The starting design was a 74-residue minibinder modelled against a bacterial alpha/beta hydrolase fold protein.

Target sequence: MSDLPGIALDEWRAQGQVLDFRGHSIRYWVAGDAAAEPLLLIHGFPSASWDWHRLWAPLAARYRLIACDMLGFGYSAKPRGHAYSLLEQADLQQVLLAHIGEQRPVHVLAHDYGDSVAQELIARHQDGQLQLASCVFLNGGLFPETHHPVRVQKLLLGPLGPLIGRLFSRRKLAQSFARIFGPRTQASEAELDALWQLVAYNNGPAVMHRLIRYMPERRQQRQRWVAAMQATTLPMRVIDGAFDPISGAHMVARYRELIADADTVLLDGIGHYPQLEAPVAVLEHYLQFRDARSSHA

Starting binder sequence: MKKLSKKERKEERERAKIAKIVIRAFIKELRSLEDVPKEKRAYDVKQVHFLYHFALADDSEESKELYELIQRLK

Backbone model:
Amino acid sequence: MSDLPGIALDEWRAQGQVLDFRGHSIRYWVAGDAAAEPLLLIHGFPSASWDWHRLWAPLAARYRLIACDMLGFGYSAKPRGHAYSLLEQADLQQVLLAHIGEQRPVHVLAHDYGDSVAQELIARHQDGQLQLASCVFLNGGLFPETHHPVRVQKLLLGPLGPLIGRLFSRRKLAQSFARIFGPRTQASEAELDALWQLVAYNNGPAVMHRLIRYMPERRQQRQRWVAAMQATTLPMRVIDGAFDPISGAHMVARYRELIADADTVLLDGIGHYPQLEAPVAVLEHYLQFRDARSSHA
Amino acid sequence: MKKLSKKERKEERERAKIAKIVIRAFIKELRSLEDVPKEKRAYDVKQVHFLYHFALADDSEESKELYELIQRLK
Repeated sequence: MSDLPGIALDEWRAQGQVLDFRGHSIRYWVAGDAAAEPLLLIHGFPSASWDWHRLWAPLAARYRLIACDMLGFGYSAKPRGHAYSLLEQADLQQVLLAHIGEQRPVHVLAHDYGDSVAQELIARHQDGQLQLASCVFLNGGLFPETHHPVRVQKLLLGPLGPLIGRLFSRRKLAQSFARIFGPRTQASEAELDALWQLVAYNNGPAVMHRLIRYMPERRQQRQRWVAAMQATTLPMRVIDGAFDPISGAHMVARYRELIADADTVLLDGIGHYPQLEAPVAVLEHYLQFRDARSSHA
Repeated sequence: MKKLSKKERKEERERAKIAKIVIRAFIKELRSLEDVPKEKRAYDVKQVHFLYHFALADDSEESKELYELIQRLK
């Protein structure tokens, strides 16, 4: 049942490869048979592609897996003074696919910050800029509210922003994750150590305030992204930890209101990181989604 | 519980000072939204709620005040 042992962080790091993205080093991973259907895995904030480690081996048995630590995350470059954007992160995904020679329609599995990157990729798919085959969203803020100026964002762009990065510590990360993980699926000390190493690598806290500027970007893109999701014929599913105070059951309810014939799964008692908290359930619902599609091929 | 070093205790005191500054700035912003209709303030309140869970929550009175304000404005 919970028999997905995953990959230790040092082993994971050793398996990574490097590409140059606009002068920045990006760490990426490819696994599985190169001829198998391609699956792009897009991590969230503030973690990295190691989030997928418990799903990696079982998914690699079926698919060609592709993931990177996005710019500003994990083992990738974390440039200071850089204008991070979700559009740039979507560009990075396309550069990565081109770098490894992948031209087939790609399936996407995304989480949190990565859900917004996936929304941009869907919009690009609708515009003919790339070919997607399906998209599964884990917990994430898919539907930002209102067109009004965001007062809190103005604070984050000012002198207050760098101060937020100075609040990060291993202890603060543990406290934060305790609040957003499910009560019976809390991260272990070993998992917290690994996640902190990824956050802290190359002075990651120093750029955190710039990475969270994605929130006004989501708001600016909302109409375009929601319209693309409503217009697309791409198969889509949400697999969501219902306990998540950030994007739990209330986000799924919103998805059901906005997306016709919505395909959604709520995982009771699971928090913000279902791929870590309930990897077997995530794997089973993902494979069922794919297997239902493959019976028509 | 692991015993903190002298250096670690100094760093935690500095973080606590910074946290109070940041938390008070967000309390001020949310209070300015008390008379704004719920649907028009929702994004700001959700963004502060995200930051609270991610970075701002601690045992301070300021943190408790911020949490109560978030819940009231939701």

Two binder helices formed the interface. The first lay along target Leu155, Leu163 and Leu167. On the second, binder Asp44 hydrogen-bonded to the backbone of target Arg151 and Val152, while binder Phe50 and Phe54 packed against target Phe45. All structures and outcomes described here were computed, and none was measured experimentally.

## Variant 1: V48I

The V48I variant's predicted affinity for the target was maintained. On the second helix, isoleucine packed against target Val152 as valine had, so its extra methyl group found no new partner. The starting design was kept.

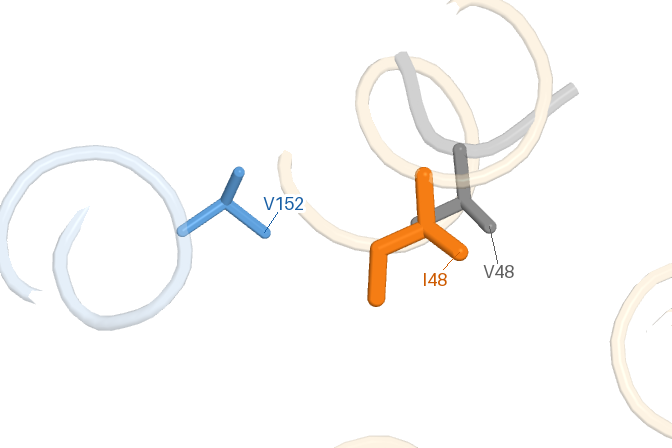
V48I beside target Val152, with the old side chain in gray, the new one in orange and target residues in blue. Here and below, any dashes link polar atoms that lie close in one sampled model; a bond that most other predictions lack is treated as absent in the text.

## Variant 2: F54M

The F54M change seemed to do nothing for modelled binding and was not kept. Methionine preserved the packing on target Phe45 and Pro46 and the backbone hydrogen bond to Ser176, and also reached Ile246. A flexible hydrophobic side chain could apparently replace the ring.

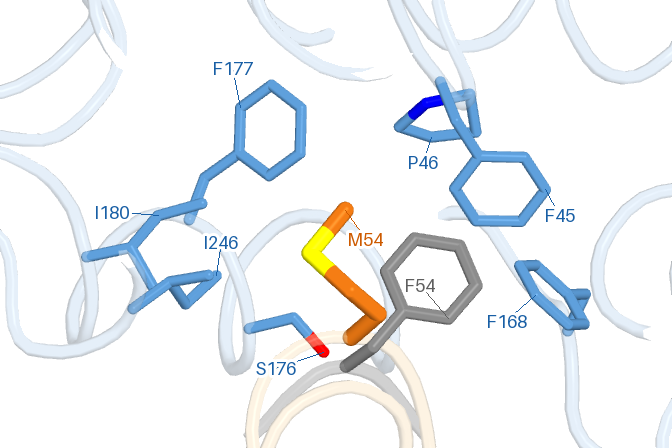
F54M with target Phe45, Pro46, Ser176 and Ile246.

## Variant 3: A55F

When introduced into this binder, A55F improved predicted binding. Alanine, at the end of the second helix, had only grazed the target, whereas phenylalanine packed against target Phe45, Ile164, Phe168, Met208 and Ile212. The ring probably filled a hydrophobic pocket that alanine had left vacant. This became the best design so far.

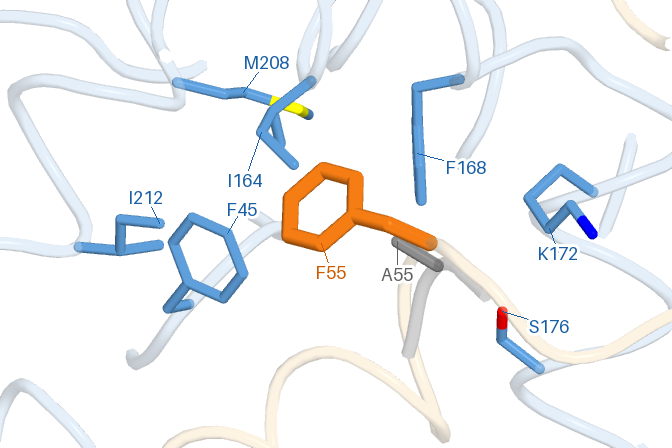
A55F among target Phe45, Ile164, Phe168, Met208 and Ile212.

## Variant 4: D44M+Q47F+L56M

The D44M+Q47F+L56M variant's computed affinity decreased, and it was set aside. Binder Met44 still touched target Val152 but lacked aspartate's hydrogen bonds to the target backbone. Binder Phe47 added packing on target Leu156, and position 56 remained peripheral. The lost hydrogen bonds were a plausible cause, although the substitutions were not tested separately.

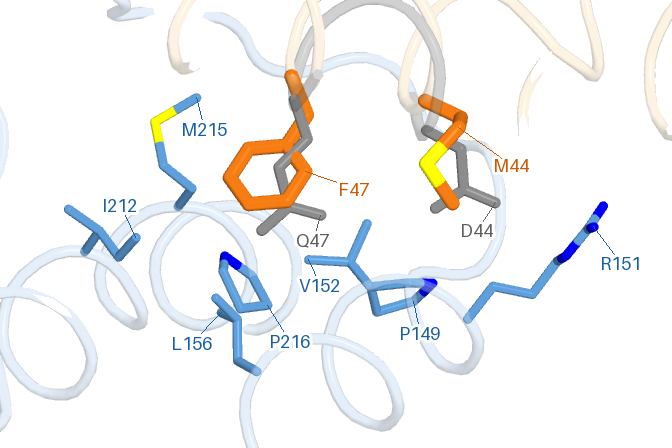
D44M and Q47F near target Arg151, Val152, Leu156 and Met215.

## Variant 5: A19S+Q47R+F55E

The A19S+Q47R+F55E change seemed to hurt predicted binding severely and was discarded. The binder could not be placed reliably, so its contacts could not be interpreted. Replacing the pocket-filling Phe55 with a charged glutamate was likely costly, but the other substitutions may have contributed.

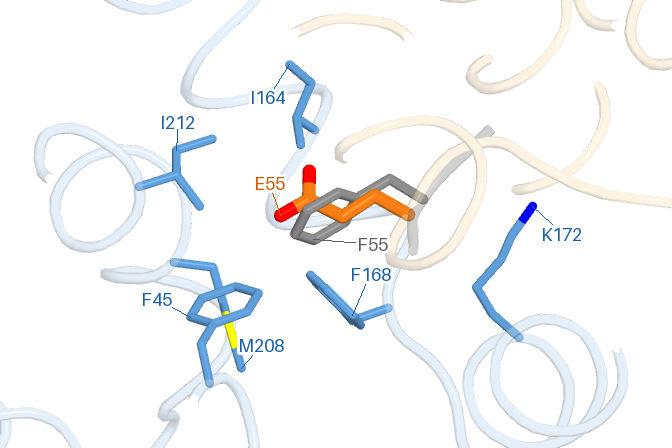
F55E with target Phe45, Ile164, Phe168, Met208 and Ile212.

## Variant 6: D44E

Introducing D44E impaired modelled binding, so aspartate was retained. Glutamate kept the hydrogen bonds to the backbone of target Arg151 and Val152 and added one to Val150, but both it and binder Val48 lost their packing on target Val152. The longer side chain may have fitted less snugly despite carrying the same charge.

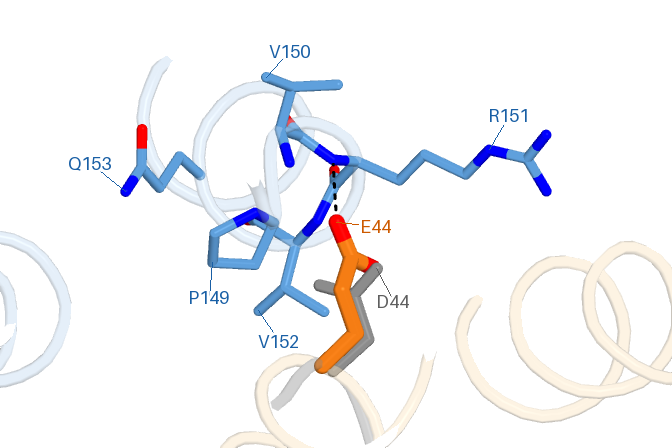
D44E beside target Pro149, Val150, Arg151 and Val152.

## Variant 7: Y43G+H53Y

The Y43G+H53Y variant's predicted affinity increased, making it the best design so far. Glycine gave up binder Tyr43's contacts with target Val150, Met215 and Arg219. At position 53, tyrosine kept histidine's packing on target Ile180 and Pro245 and extended it to Arg179 and Ile246. Either the broader packing or a better fit without Tyr43 could have been responsible.

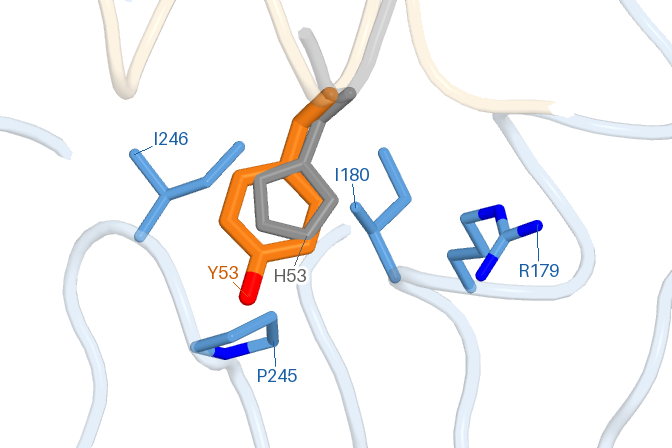
H53Y with target Arg179, Ile180, Pro245 and Ile246.

## Variant 8: F55Y+D58K

The F55Y+D58K change seemed to hurt computed binding and was dropped. Binder Tyr55 lost contact with target Phe45 and Ile212, perhaps because its hydroxyl suited the nonpolar pocket poorly. In the following loop, binder Lys58 made little contact but brought a positive charge near target Lys172 and Arg179, which may also have been unfavorable.

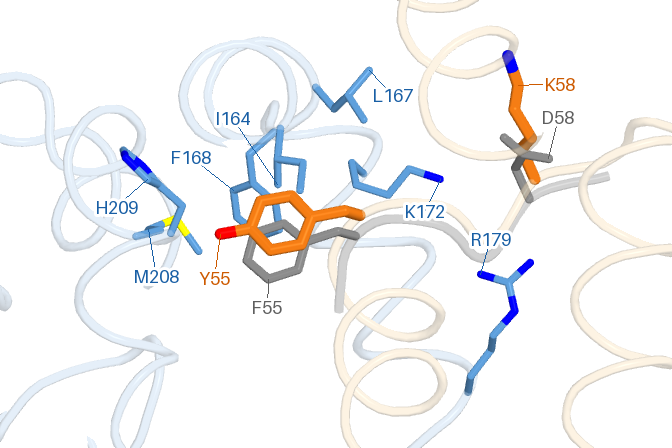
F55Y and D58K near target Ile164, Phe168, Lys172, Arg179 and Met208.

## Variant 9: E12S+D44W

Together, E12S+D44W impaired predicted binding and were not carried forward. Position 12, on the first helix, went from marginal contact to none that persisted. Binder Trp44 packed on target His148, Val152, Leu155 and Leu156 and formed a backbone hydrogen bond to His148, but lost aspartate's bonds to the target Val150–Val152 backbone. Hydrophobic bulk apparently did not compensate.

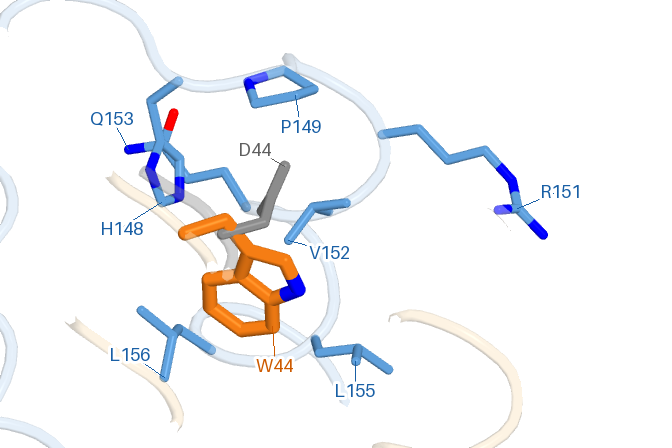
D44W with target His148, Arg151, Val152, Leu155 and Leu156.

## Variant 10: Y53T

The Y53T variant's modelled affinity was essentially unchanged, and tyrosine stayed. Threonine kept the backbone hydrogen bond to target Ser176 but lost the packing on Arg179, Ile180, Pro245 and Ile246. That packing therefore appeared dispensable, which argued against crediting it alone for the gain in variant 7.

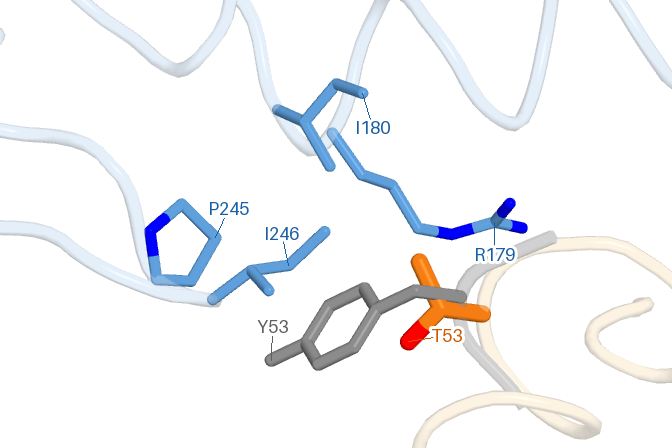
Y53T with target Arg179, Ile180, Pro245 and Ile246.

## Variant 11: Q47T+H49N+F54M

The Q47T+H49N+F54M change seemed to help predicted binding greatly, giving a new best design so far. Binder Thr47 packed on target Val152 and Met215, where glutamine had touched Pro149 and Val152. Binder Asn49 hydrogen-bonded to the backbone of target Pro245, whereas histidine had made no lasting contact. Binder Met54 kept only the packing on target Phe45. Because F54M alone had been neutral in the starting design, the other two substitutions were likelier contributors, though neither was isolated.

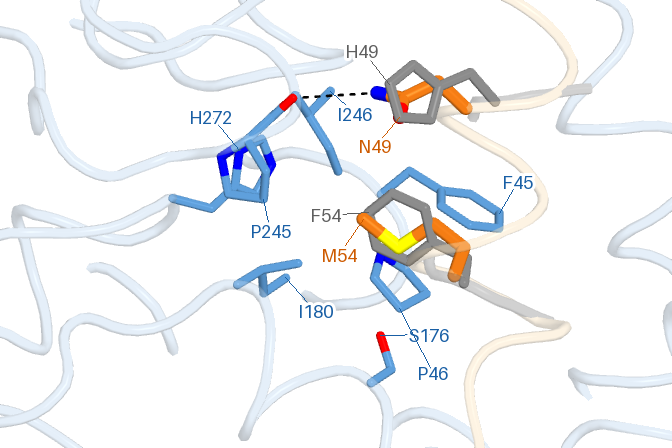
H49N and F54M near target Phe45, Pro46, Pro245 and Ile246.

## Variant 12: D44N+F55L

In this binder, D44N+F55L impaired computed binding and was not adopted. Binder Asn44 kept the hydrogen bond to the backbone of target Val152 but lost the one to Arg151. Binder Leu55 still touched target Ile164 and Phe168 but no longer reached Phe45, Met208 or Ile212. Either loss could have accounted for the decline.

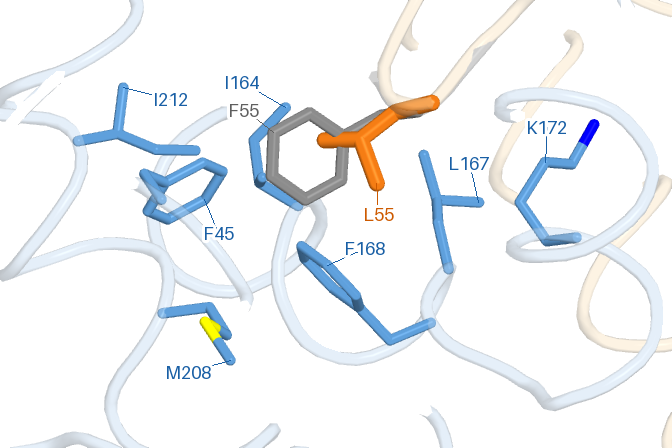
F55L with target Phe45, Ile164, Phe168, Met208 and Ile212.

## Variant 13: E29I+S32D

The E29I+S32D variant's predicted affinity was maintained, leaving the best design so far unchanged. On the first helix, Ile29 traded a salt bridge with target Arg151 for packing against it, and Asp32 lost serine's hydrogen bond to the same arginine. These polar contacts seemed replaceable.

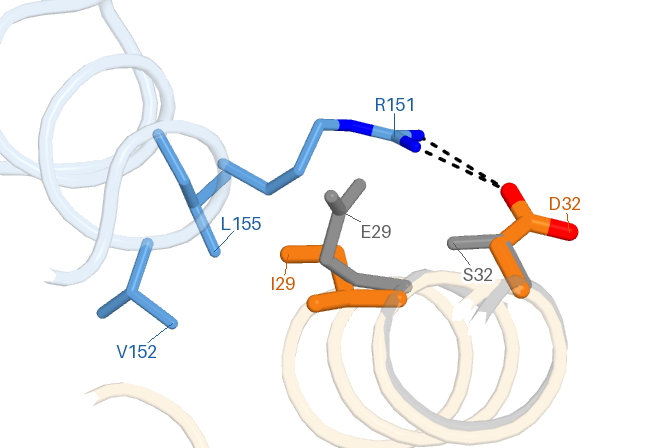
E29I and S32D near target Arg151, Val152 and Leu155.

## Variant 14: F55D+L56Y

The F55D+L56Y change seemed to hurt modelled binding badly and was rejected. Binder Asp55 retained contact only with target Ile164 and Phe168, while binder Tyr56 gained a backbone hydrogen bond to target Lys172. Placing a short, charged side chain at the hydrophobic pocket was the probable cause, although it was not tested alone.

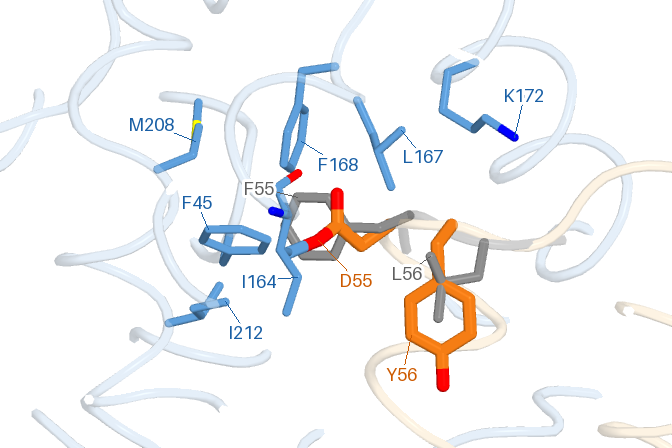
F55D and L56Y near target Phe45, Ile164, Phe168, Lys172 and Met208.

## Final design and target preferences

The best design overall was variant 11, carrying Y43G+Q47T+H49N+H53Y+F54M+A55F. It was predicted to bind far better than the starting design, with a confidently modelled interface.

Final binder sequence: MKKLSKKERKEERERAKIAKIVIRAFIKELRSLEDVPKEKRAGDVKTVNFLYYMFLADDSEESKELYELIQRLK

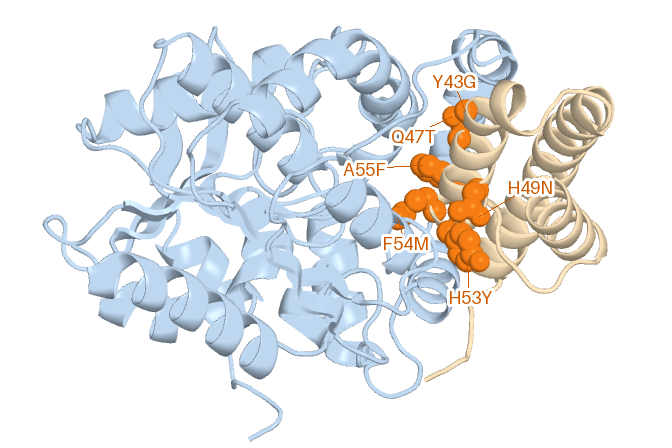
The final complex, with the target in pale blue, the binder in pale orange and side chains that differ from the start as orange spheres.

The predictions favored phenylalanine at binder position 55, filling the pocket formed by target Phe45, Ile164, Phe168, Met208 and Ile212. They also favored aspartate at binder position 44, a short hydrogen-bond acceptor facing the backbone of target Arg151 and Val152. Binder Thr47 against target Val152 and Met215, and binder Asn49 beside the target Pro245 backbone, were supported only in combination, as was Gly43. Binder Ile18, Val22, Phe26, Phe50 and Leu51 supplied hydrophobic packing but were never varied, while positions 29, 32, 48, 53 and 54 tolerated the changes tried.

The predictions advised against replacing binder Asp44, even with glutamate, or exchanging binder Phe55 for a smaller or more polar residue. The variants with an acidic side chain at position 55 were the least favored of all.